An arginine closes the target's chain, the last residue of an arginine-rich tail that lies beside a helical surface dotted with more positive charge. The target is a DUF3800 domain-containing protein from an unclassified Paracoccus, and the design facing it is an 80-residue minibinder. All structures and binding effects here are computed estimates, untested by experiment.

Target sequence: MSESYNVYVDESSQTKSRYLIIGGVILRASEEPEILARLSAARLPDLPKGELKWGKVSRAKLEAYKRVCDVLFQYDRLHYYCVVVDRQKQRHEDFNGGSSDVGFNKEIYQLANKLAKHYTSGPFNLYLDQRSTNNTPEELRIILNRGRARAGDARRHPFRRCQFLCSKSTPMLALPDLMNGALAYRLNARDTAEGASSSKQDLCRHILGRASVQNPFQDTAVTGKFCIWHRRLR

Starting binder: DDFFDDFDDDDDDDDGHHKNHKGGSKDDYKDLKILAYEIDFYASELLEGDDNDEDFEEAKENLIISIPNFVKTAKIVLKQ

Here is the predicted structure of the unmutated complex.
Amino acid sequence: MSESYNVYVDESSQTKSRYLIIGGVILRASEEPEILARLSAARLPDLPKGELKWGKVSRAKLEAYKRVCDVLFQYDRLHYYCVVVDRQKQRHEDFNGGSSDVGFNKEIYQLANKLAKHYTSGPFNLYLDQRSTNNTPEELRIILNRGRARAGDARRHPFRRCQFLCSKSTPMLALPDLMNGALAYRLNARDTAEGASSSKQDLCRHILGRASVQNPFQDTAVTGKFCIWHRRLR
Amino acid sequence: DDFFDDFDDDDDDDDGHHKNHKGGSKDDYKDLKILAYEIDFYASELLEGDDNDEDFEEAKENLIISIPNFVKTAKIVLKQ
Repeated sequence: MSESYNVYVDESSQTKSRYLIIGGVILRASEEPEILARLSAARLPDLPKGELKWGKVSRAKLEAYKRVCDVLFQYDRLHYYCVVVDRQKQRHEDFNGGSSDVGFNKEIYQLANKLAKHYTSGPFNLYLDQRSTNNTPEELRIILNRGRARAGDARRHPFRRCQFLCSKSTPMLALPDLMNGALAYRLNARDTAEGASSSKQDLCRHILGRASVQNPFQDTAVTGKFCIWHRRLR
Repeated sequence: DDFFDDFDDDDDDDDGHHKNHKGGSKDDYKDLKILAYEIDFYASELLEGDDNDEDFEEAKENLIISIPNFVKTAKIVLKQ
């Protein structure tokens, strides 16, 4: 039996931002217990408890946040992928009946479908940060599998699971939260704004430096440790 | 009751998992909802996407398949 991929997806900040990030980490399901243990250890001694969020980054906690983010770069088969959406080009109000939930699921579809094109050795368990919506994760799973079948994917139902998870009880969601947060911070120019947090500036610089990202406004390589895919919109 | 009459009637057999039903099953109603949802995904890409992009072409190809499937399922649940 082929080994599964686990994919954990989160969304960056939504309101008043030009650039929206839908990003996730992908890992082998068999490696997850070790990576979770490493995340837990990376918090010590300074951040033994509480939820890890980009918004909660402070000077007092910065070194713990750096160690947590470094876990992404310590495992050869742990990768970050995102789509970047320029919201000035979106037509949610004209097409989606003004519902951001449909637009969110569309971008998750695009991210997951692209992952399936490049990660072919097993099925996926897709885990999403919990949202209120009219559509269920099961509907998204079915649509993803139909698209893969039409594209000639040899796997029968490559998306095995699609579920909402609570970020407070899912430590693996910390990584996409922090990576999405850092990218959104830089792309939306919050790092150069008057009164910008020095600790968030430092963490953003640390993450992008470790990722070797010189210009986040451009696509990275299609696959790799830290990949940025700008959606092609008109 | 002439909605959906614009599509070719290219059903070559009954849907195999609903052979003995006079109208739609619970699964047919669920599938109709899912087909509407995926059509929305593909149409949104055609509205917003760059027409030189792979994602746009993929959405177009999927939409060509989803529309007849939607019409077929709609005919079943509406007893057409």

The binder's first helix lies across the target's Y109, L140 and I143, the following loop meets the tail from R231 to R234, and the second helix reaches N113, K117 and R150. Each trial mutates the incumbent, the best design so far, and is judged against it.

## Trial 1: position 48

Briefly, what does E to D at position 48 do to binding?

Result: No real effect is predicted. At the end of the first helix, the binder's E48 forms a salt bridge with the target's K106 and hydrogen bonds to the backbone of R91 and R234. Aspartate keeps these, giving up only some packing against R91, so a shorter acid seems sufficient. The starting design remains the incumbent.

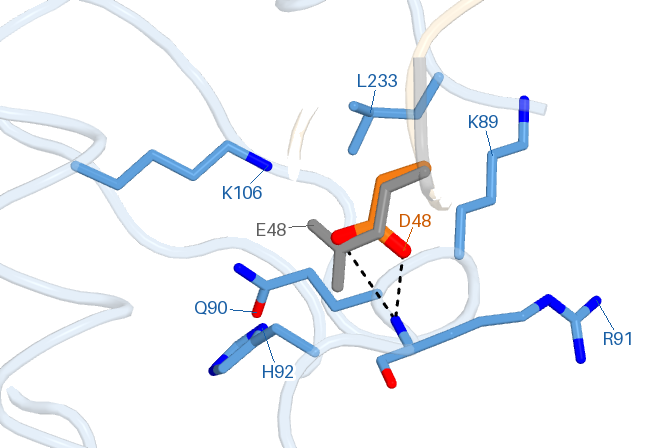
E to D at position 48 near the target's Q90, R91 and K106, with the old side chain gray, the new one orange and target residues blue. The close-ups each come from a single predicted structure, whose polar contacts are dashed; a bond that most other predictions lack is treated as absent in the text.

## Trial 2: position 38

Would a variant with E to D at position 38 outcompete the incumbent?

Result: No, it is predicted to lose badly, and it is dropped. From the first helix, the binder's E38 rests against the target's I143 and pairs with R146 and R150. With aspartate, the complex cannot be modelled reliably. The charge is the same, which suggests that glutamate's reach matters.

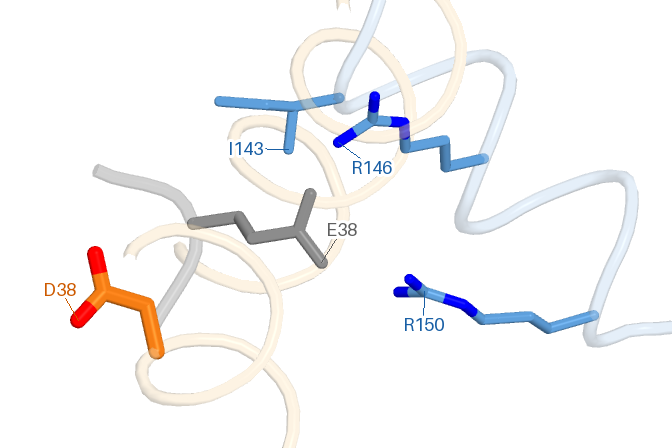
E to D at position 38, laid onto the incumbent's pose beside the target's I143, R146 and R150.

## Trial 3: position 17

Is binding preserved with H to K at position 17?

Result: Yes, predicted binding is essentially preserved. Neither side chain makes lasting contact with the target from this binder loop, which probably explains the indifference. The incumbent stays.

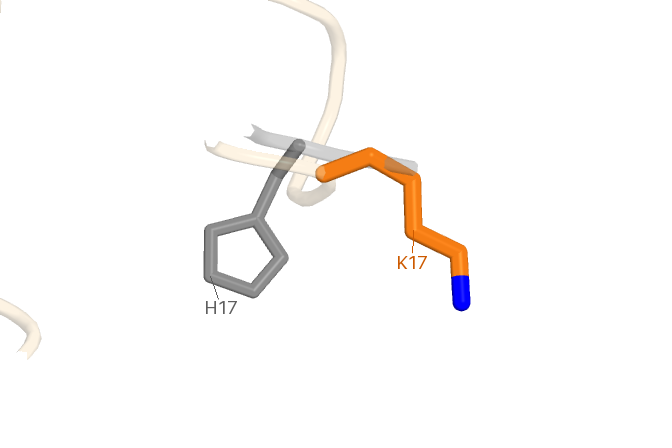
H to K at position 17, with no target residue close enough to draw.

## Trial 4: position 53

What is the net effect of D to E at position 53?

Result: A large net loss in predicted binding, so aspartate stays. The binder's D53, in the loop between the helices, nestles against the target's R232, while glutamate finds no stable partner. The binder's L47 also loses contact with the target's R91 and R234, and its E48 with Q90. The longer side chain may unsettle the whole turn.

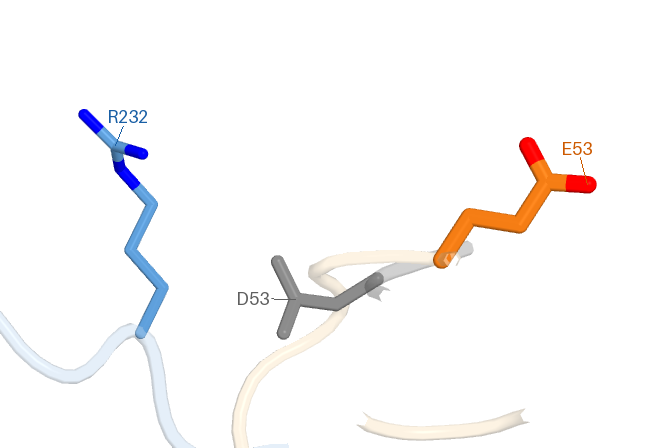
D to E at position 53, beside the target's R232.

## Trial 5: position 38

Which way does E to N at position 38 shift affinity?

Result: Downward; predicted affinity drops sharply, and the mutation is discarded. Asparagine is too short to mimic glutamate and has no charge to offer the target's R146 and R150. No dependable binding arrangement emerges. Since aspartate fares similarly, lost length may be explanation enough.

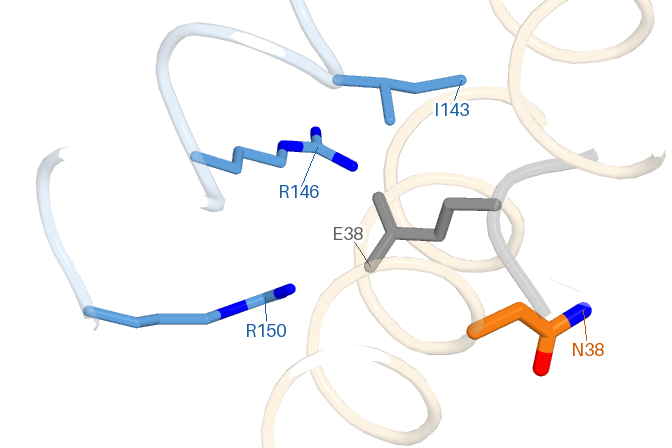
E to N at position 38, overlaid on the incumbent's pose with the target's I143, R146 and R150.

## Trial 6: position 49

Is G to A at position 49 likely to strengthen binding?

Result: Yes, stronger binding is predicted, and this variant becomes the incumbent. Just past the first helix, both residues hydrogen bond through their backbone to the target's R234. The differences lie elsewhere: the binder's D40 now touches the target's V102, and its E45 pairs with K106, though it also nears the like-charged E107. Alanine is less flexible than glycine and may steady the end of the helix.

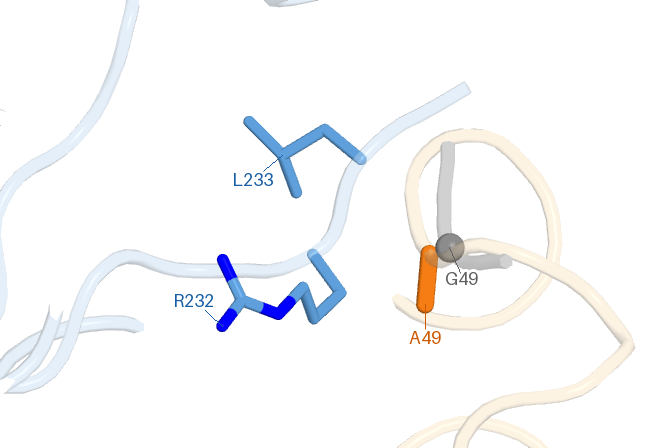
G to A at position 49, next to the target's R232 and L233.

## Trial 7: position 48

In short, how does E to F at position 48 affect binding?

Result: It impairs predicted binding and is not kept. Phenylalanine still lies against the target's Q90 and R91 and keeps the backbone link to R234, but it cannot pair with K106 or hydrogen bond to R91's backbone. The target's K106 also trades the binder's E45 for D40 and S44. Escaping the like-charged E107 apparently fails to repay the lost polar contacts.

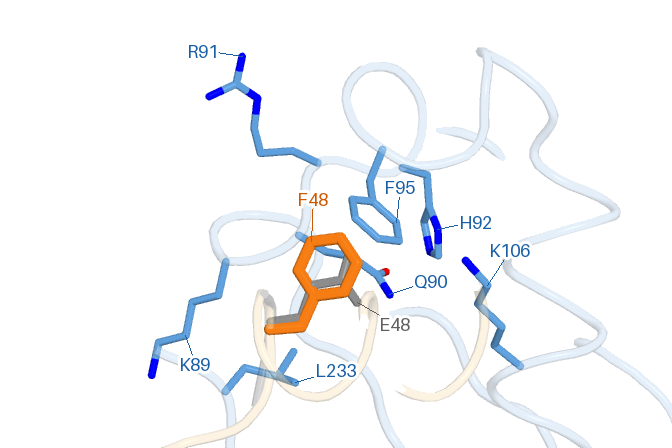
E to F at position 48, among the target's Q90, R91, F95 and K106.

## Trial 8: positions 48 and 58

Would E to Q at position 48, with E to W at position 58, outcompete the incumbent?

Result: No, the pair is predicted to lose by a wide margin and is set aside. The binder's Q48 lacks the salt bridge to the target's K106. On the second helix, E58 had hydrogen bonded to the target's N113 and paired with K117, whereas tryptophan leans on Y109, Q110 and N113. The binder shifts, and its Y37 loses contacts with the target's N105 and I143. Lost charge and added bulk are both plausible causes, and the mutations cannot be judged separately.

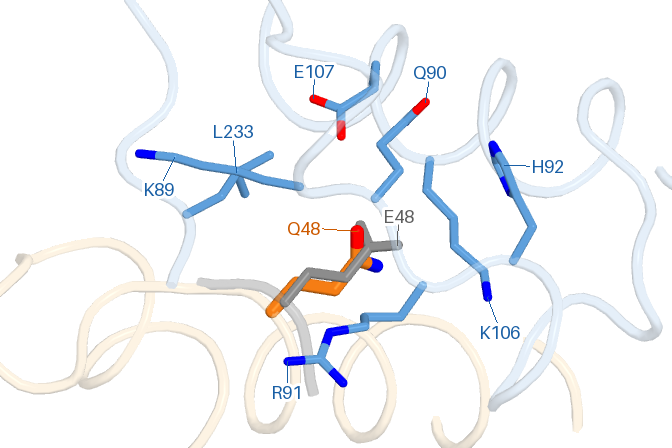
E to Q at position 48, near the target's R91, K106 and E107.

## Trial 9: position 50

Is binding preserved with D to N at position 50?

Result: Yes, modelled binding is about the same, and the incumbent holds. Both loop residues sit against the target's R232 and form a backbone-to-backbone hydrogen bond with it. Asparagine has nearly the shape of aspartate, so the charge appears dispensable here.

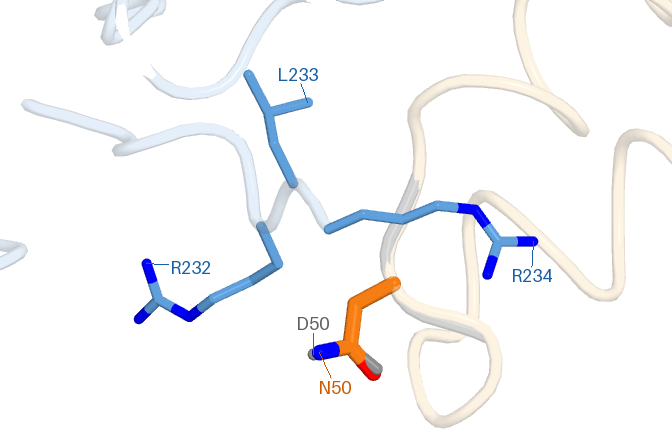
D to N at position 50, alongside the target's R232, L233 and R234.

## Trial 10: positions 38 and 48

What is the net effect of E to N at position 38 plus E to Q at position 48?

Result: A heavy net loss in predicted binding, so neither carries forward. The pair removes the acids facing the target's R146, R150 and K106, and the binder's placement becomes uncertain. Asparagine at 38 did similar harm alone in trial 5, so little can be learned about glutamine at 48.

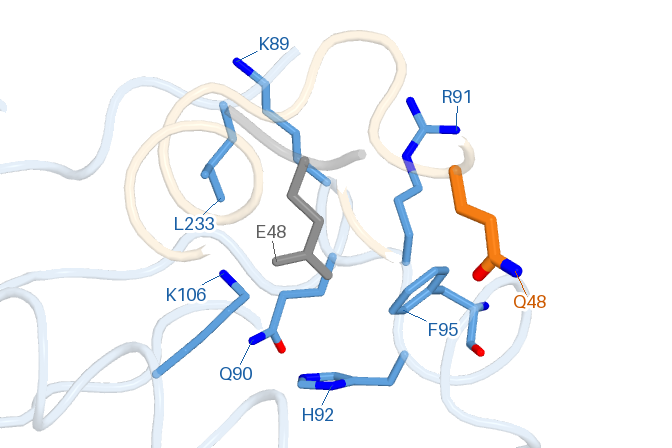
E to Q at position 48, laid onto the incumbent's pose near the target's Q90, R91 and K106.

## Trial 11: position 58

In which direction does E to L at position 58 move affinity?

Result: Downward; affinity is expected to drop, so glutamate stays. Leucine only grazes the target's N113, where glutamate made a hydrogen bond, and the salt bridge to K117 disappears. This polar patch seems to offer a hydrocarbon side chain little in return.

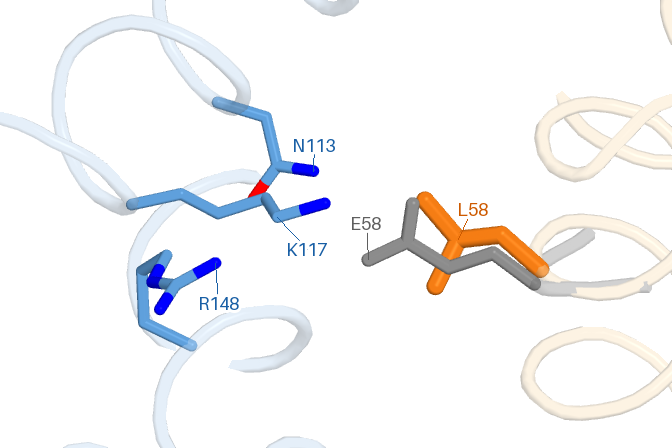
E to L at position 58, with the target's N113, K117 and R148.

## Trial 12: positions 38 and 41

Is E to Y at position 38, with F to Q at position 41, likely to strengthen binding?

Result: No, predicted binding is far weaker, and the incumbent stands. Tyrosine removes the acid facing the target's R146 and R150. Glutamine puts a polar group where the binder's F41 lay against the target's N105, K106, Y109 and L140. The variant yields no trustworthy model of the complex, and either mutation could be responsible.

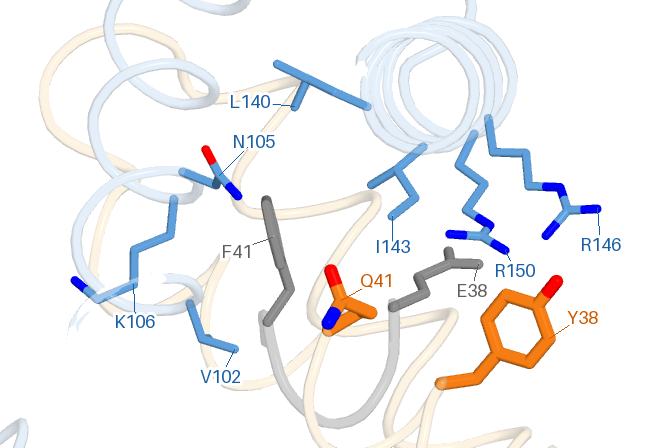
E to Y at position 38 and F to Q at position 41, overlaid on the incumbent's pose near the target's K106, L140, I143, R146 and R150.

## Trial 13: positions 49 and 58

Briefly, what do A to E at position 49 and E to M at position 58 do to binding?

Result: They severely impair predicted binding and are dropped. Glutamate brings bulk and charge to a binder residue that held the target's R234 through its backbone, while methionine cannot replace the salt bridge to K117. The models give no reliable arrangement, so the blame cannot be divided.

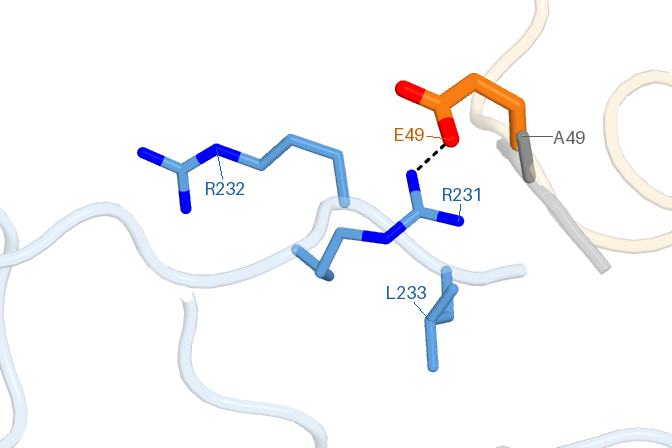
A to E at position 49, by the target's R231, R232 and L233.

## Trial 14: positions 34 and 47

Would I to M at position 34, with L to W at position 47, outcompete the incumbent?

Result: Plausibly not; they are predicted to be evenly matched, and the incumbent stays. On the first helix, methionine keeps isoleucine's contacts with the target's E139 and I142 and adds I143. Tryptophan, like leucine, lies against the target's R91 and F95, and adds hydrogen bonding to R91. However, the binder's K33 loses its salt bridge to the target's E139, and its Y37 slips from N135 and I143. Gains and losses may cancel.

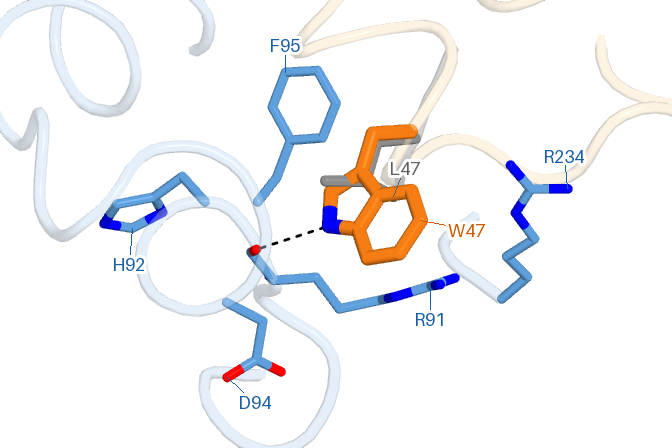
L to W at position 47, near the target's R91, F95 and R234.

## Trial 15: positions 41 and 47

Is binding preserved with F to M at position 41 and L to E at position 47?

Result: Predicted binding is preserved and improved, making this the new incumbent. Methionine keeps phenylalanine's contacts with the target's K106 and Y109, trading N105 and L140 for I143. Glutamate gives up leucine's packing against the target's R91 and F95 and merely brushes R234. Elsewhere, the binder's Y37 settles against the target's N105 while leaving E139, and its S66 hydrogen bonds to R150. A flexible methionine may seat the helix better, or an extra acid may suit the positive surface, but neither mutation is tested alone.

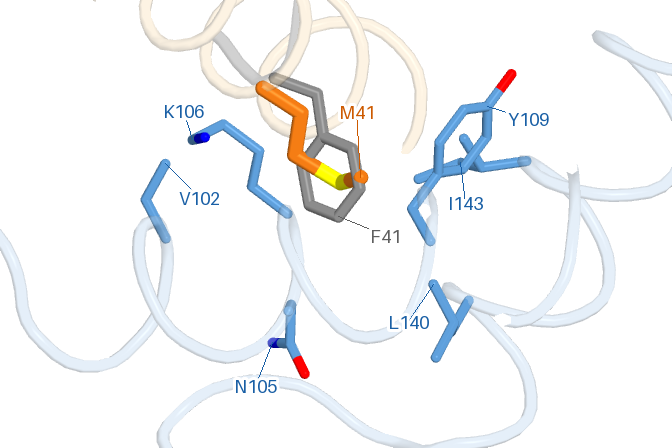
F to M at position 41, among the target's N105, K106, Y109, L140 and I143.

## Trial 16: positions 2 and 50

What is the net effect of D to W at position 2 and D to E at position 50?

Result: A large net loss in modelled binding, and both are rejected. Binder position 2 makes no persistent target contact with either residue. Glutamate at 50 keeps aspartate's contacts with the target's R232 and even adds a salt bridge to it. The contacts do not explain the loss, and it cannot be assigned to either mutation.

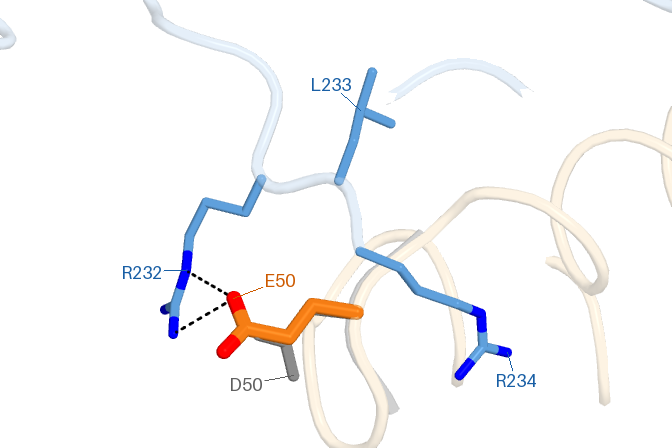
D to E at position 50, beside the target's R232, L233 and R234.

## Trial 17: position 49

Which way does A to F at position 49 shift affinity?

Result: Downward; predicted affinity falls steeply, so alanine stays. Phenylalanine keeps the backbone hydrogen bond to the target's R234 and adds packing against R231. But the binder moves, and its E45 loses the salt bridge to the target's K106. The turn seems to have room for a methyl group, but not a ring.

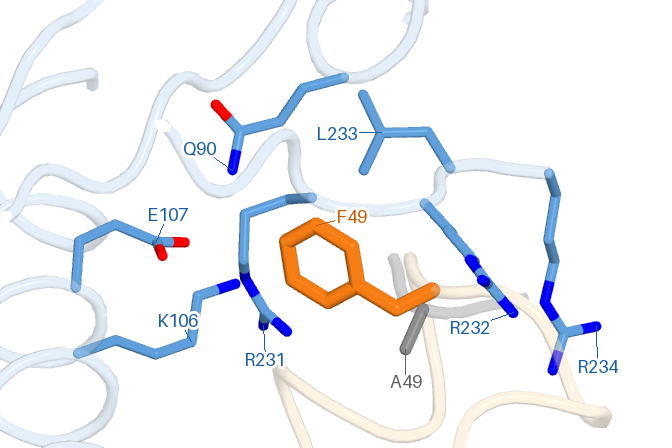
A to F at position 49, with the target's K106, E107 and R231 to R234.

## What this target wants

The best design comes from trial 15 and is predicted to bind far better than the start, with a confidently modelled interface. It carries F to M at position 41, L to E at position 47 and G to A at position 49.

Final binder: DDFFDDFDDDDDDDDGHHKNHKGGSKDDYKDLKILAYEIDMYASELEEADDNDEDFEEAKENLIISIPNFVKTAKIVLKQ

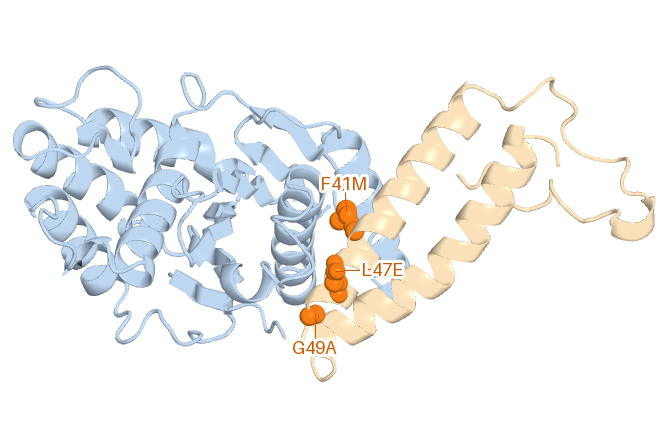
The final complex, with the target pale blue, the binder pale orange and the side chains that differ from the start as orange spheres.

The predictions favor a modest hydrophobic core surrounded by well-placed acids. The binder's I34, Y37 and M41 cover the target's surface around Y109, I142 and I143. Methionine suits position 41, at least alongside glutamate at 47, and that pairing shows that 47 need not be hydrophobic.

Among the acids, the clearest preference is a full-length glutamate at binder position 38, facing the target's R146 and R150. Position 58 favors glutamate for N113 and K117, while position 48 accepts either acid for K106. The binder's E45, E54 and D55 also form salt bridges, though they are never varied.

Along the target's tail, the models favor backbone hydrogen bonds and compact binder side chains: alanine at 49, aspartate or asparagine at 50, and aspartate at 53. They argue against shortening E38, lengthening D53, putting a bulky ring at 49, or swapping the acids at 48 and 58 for hydrophobic residues.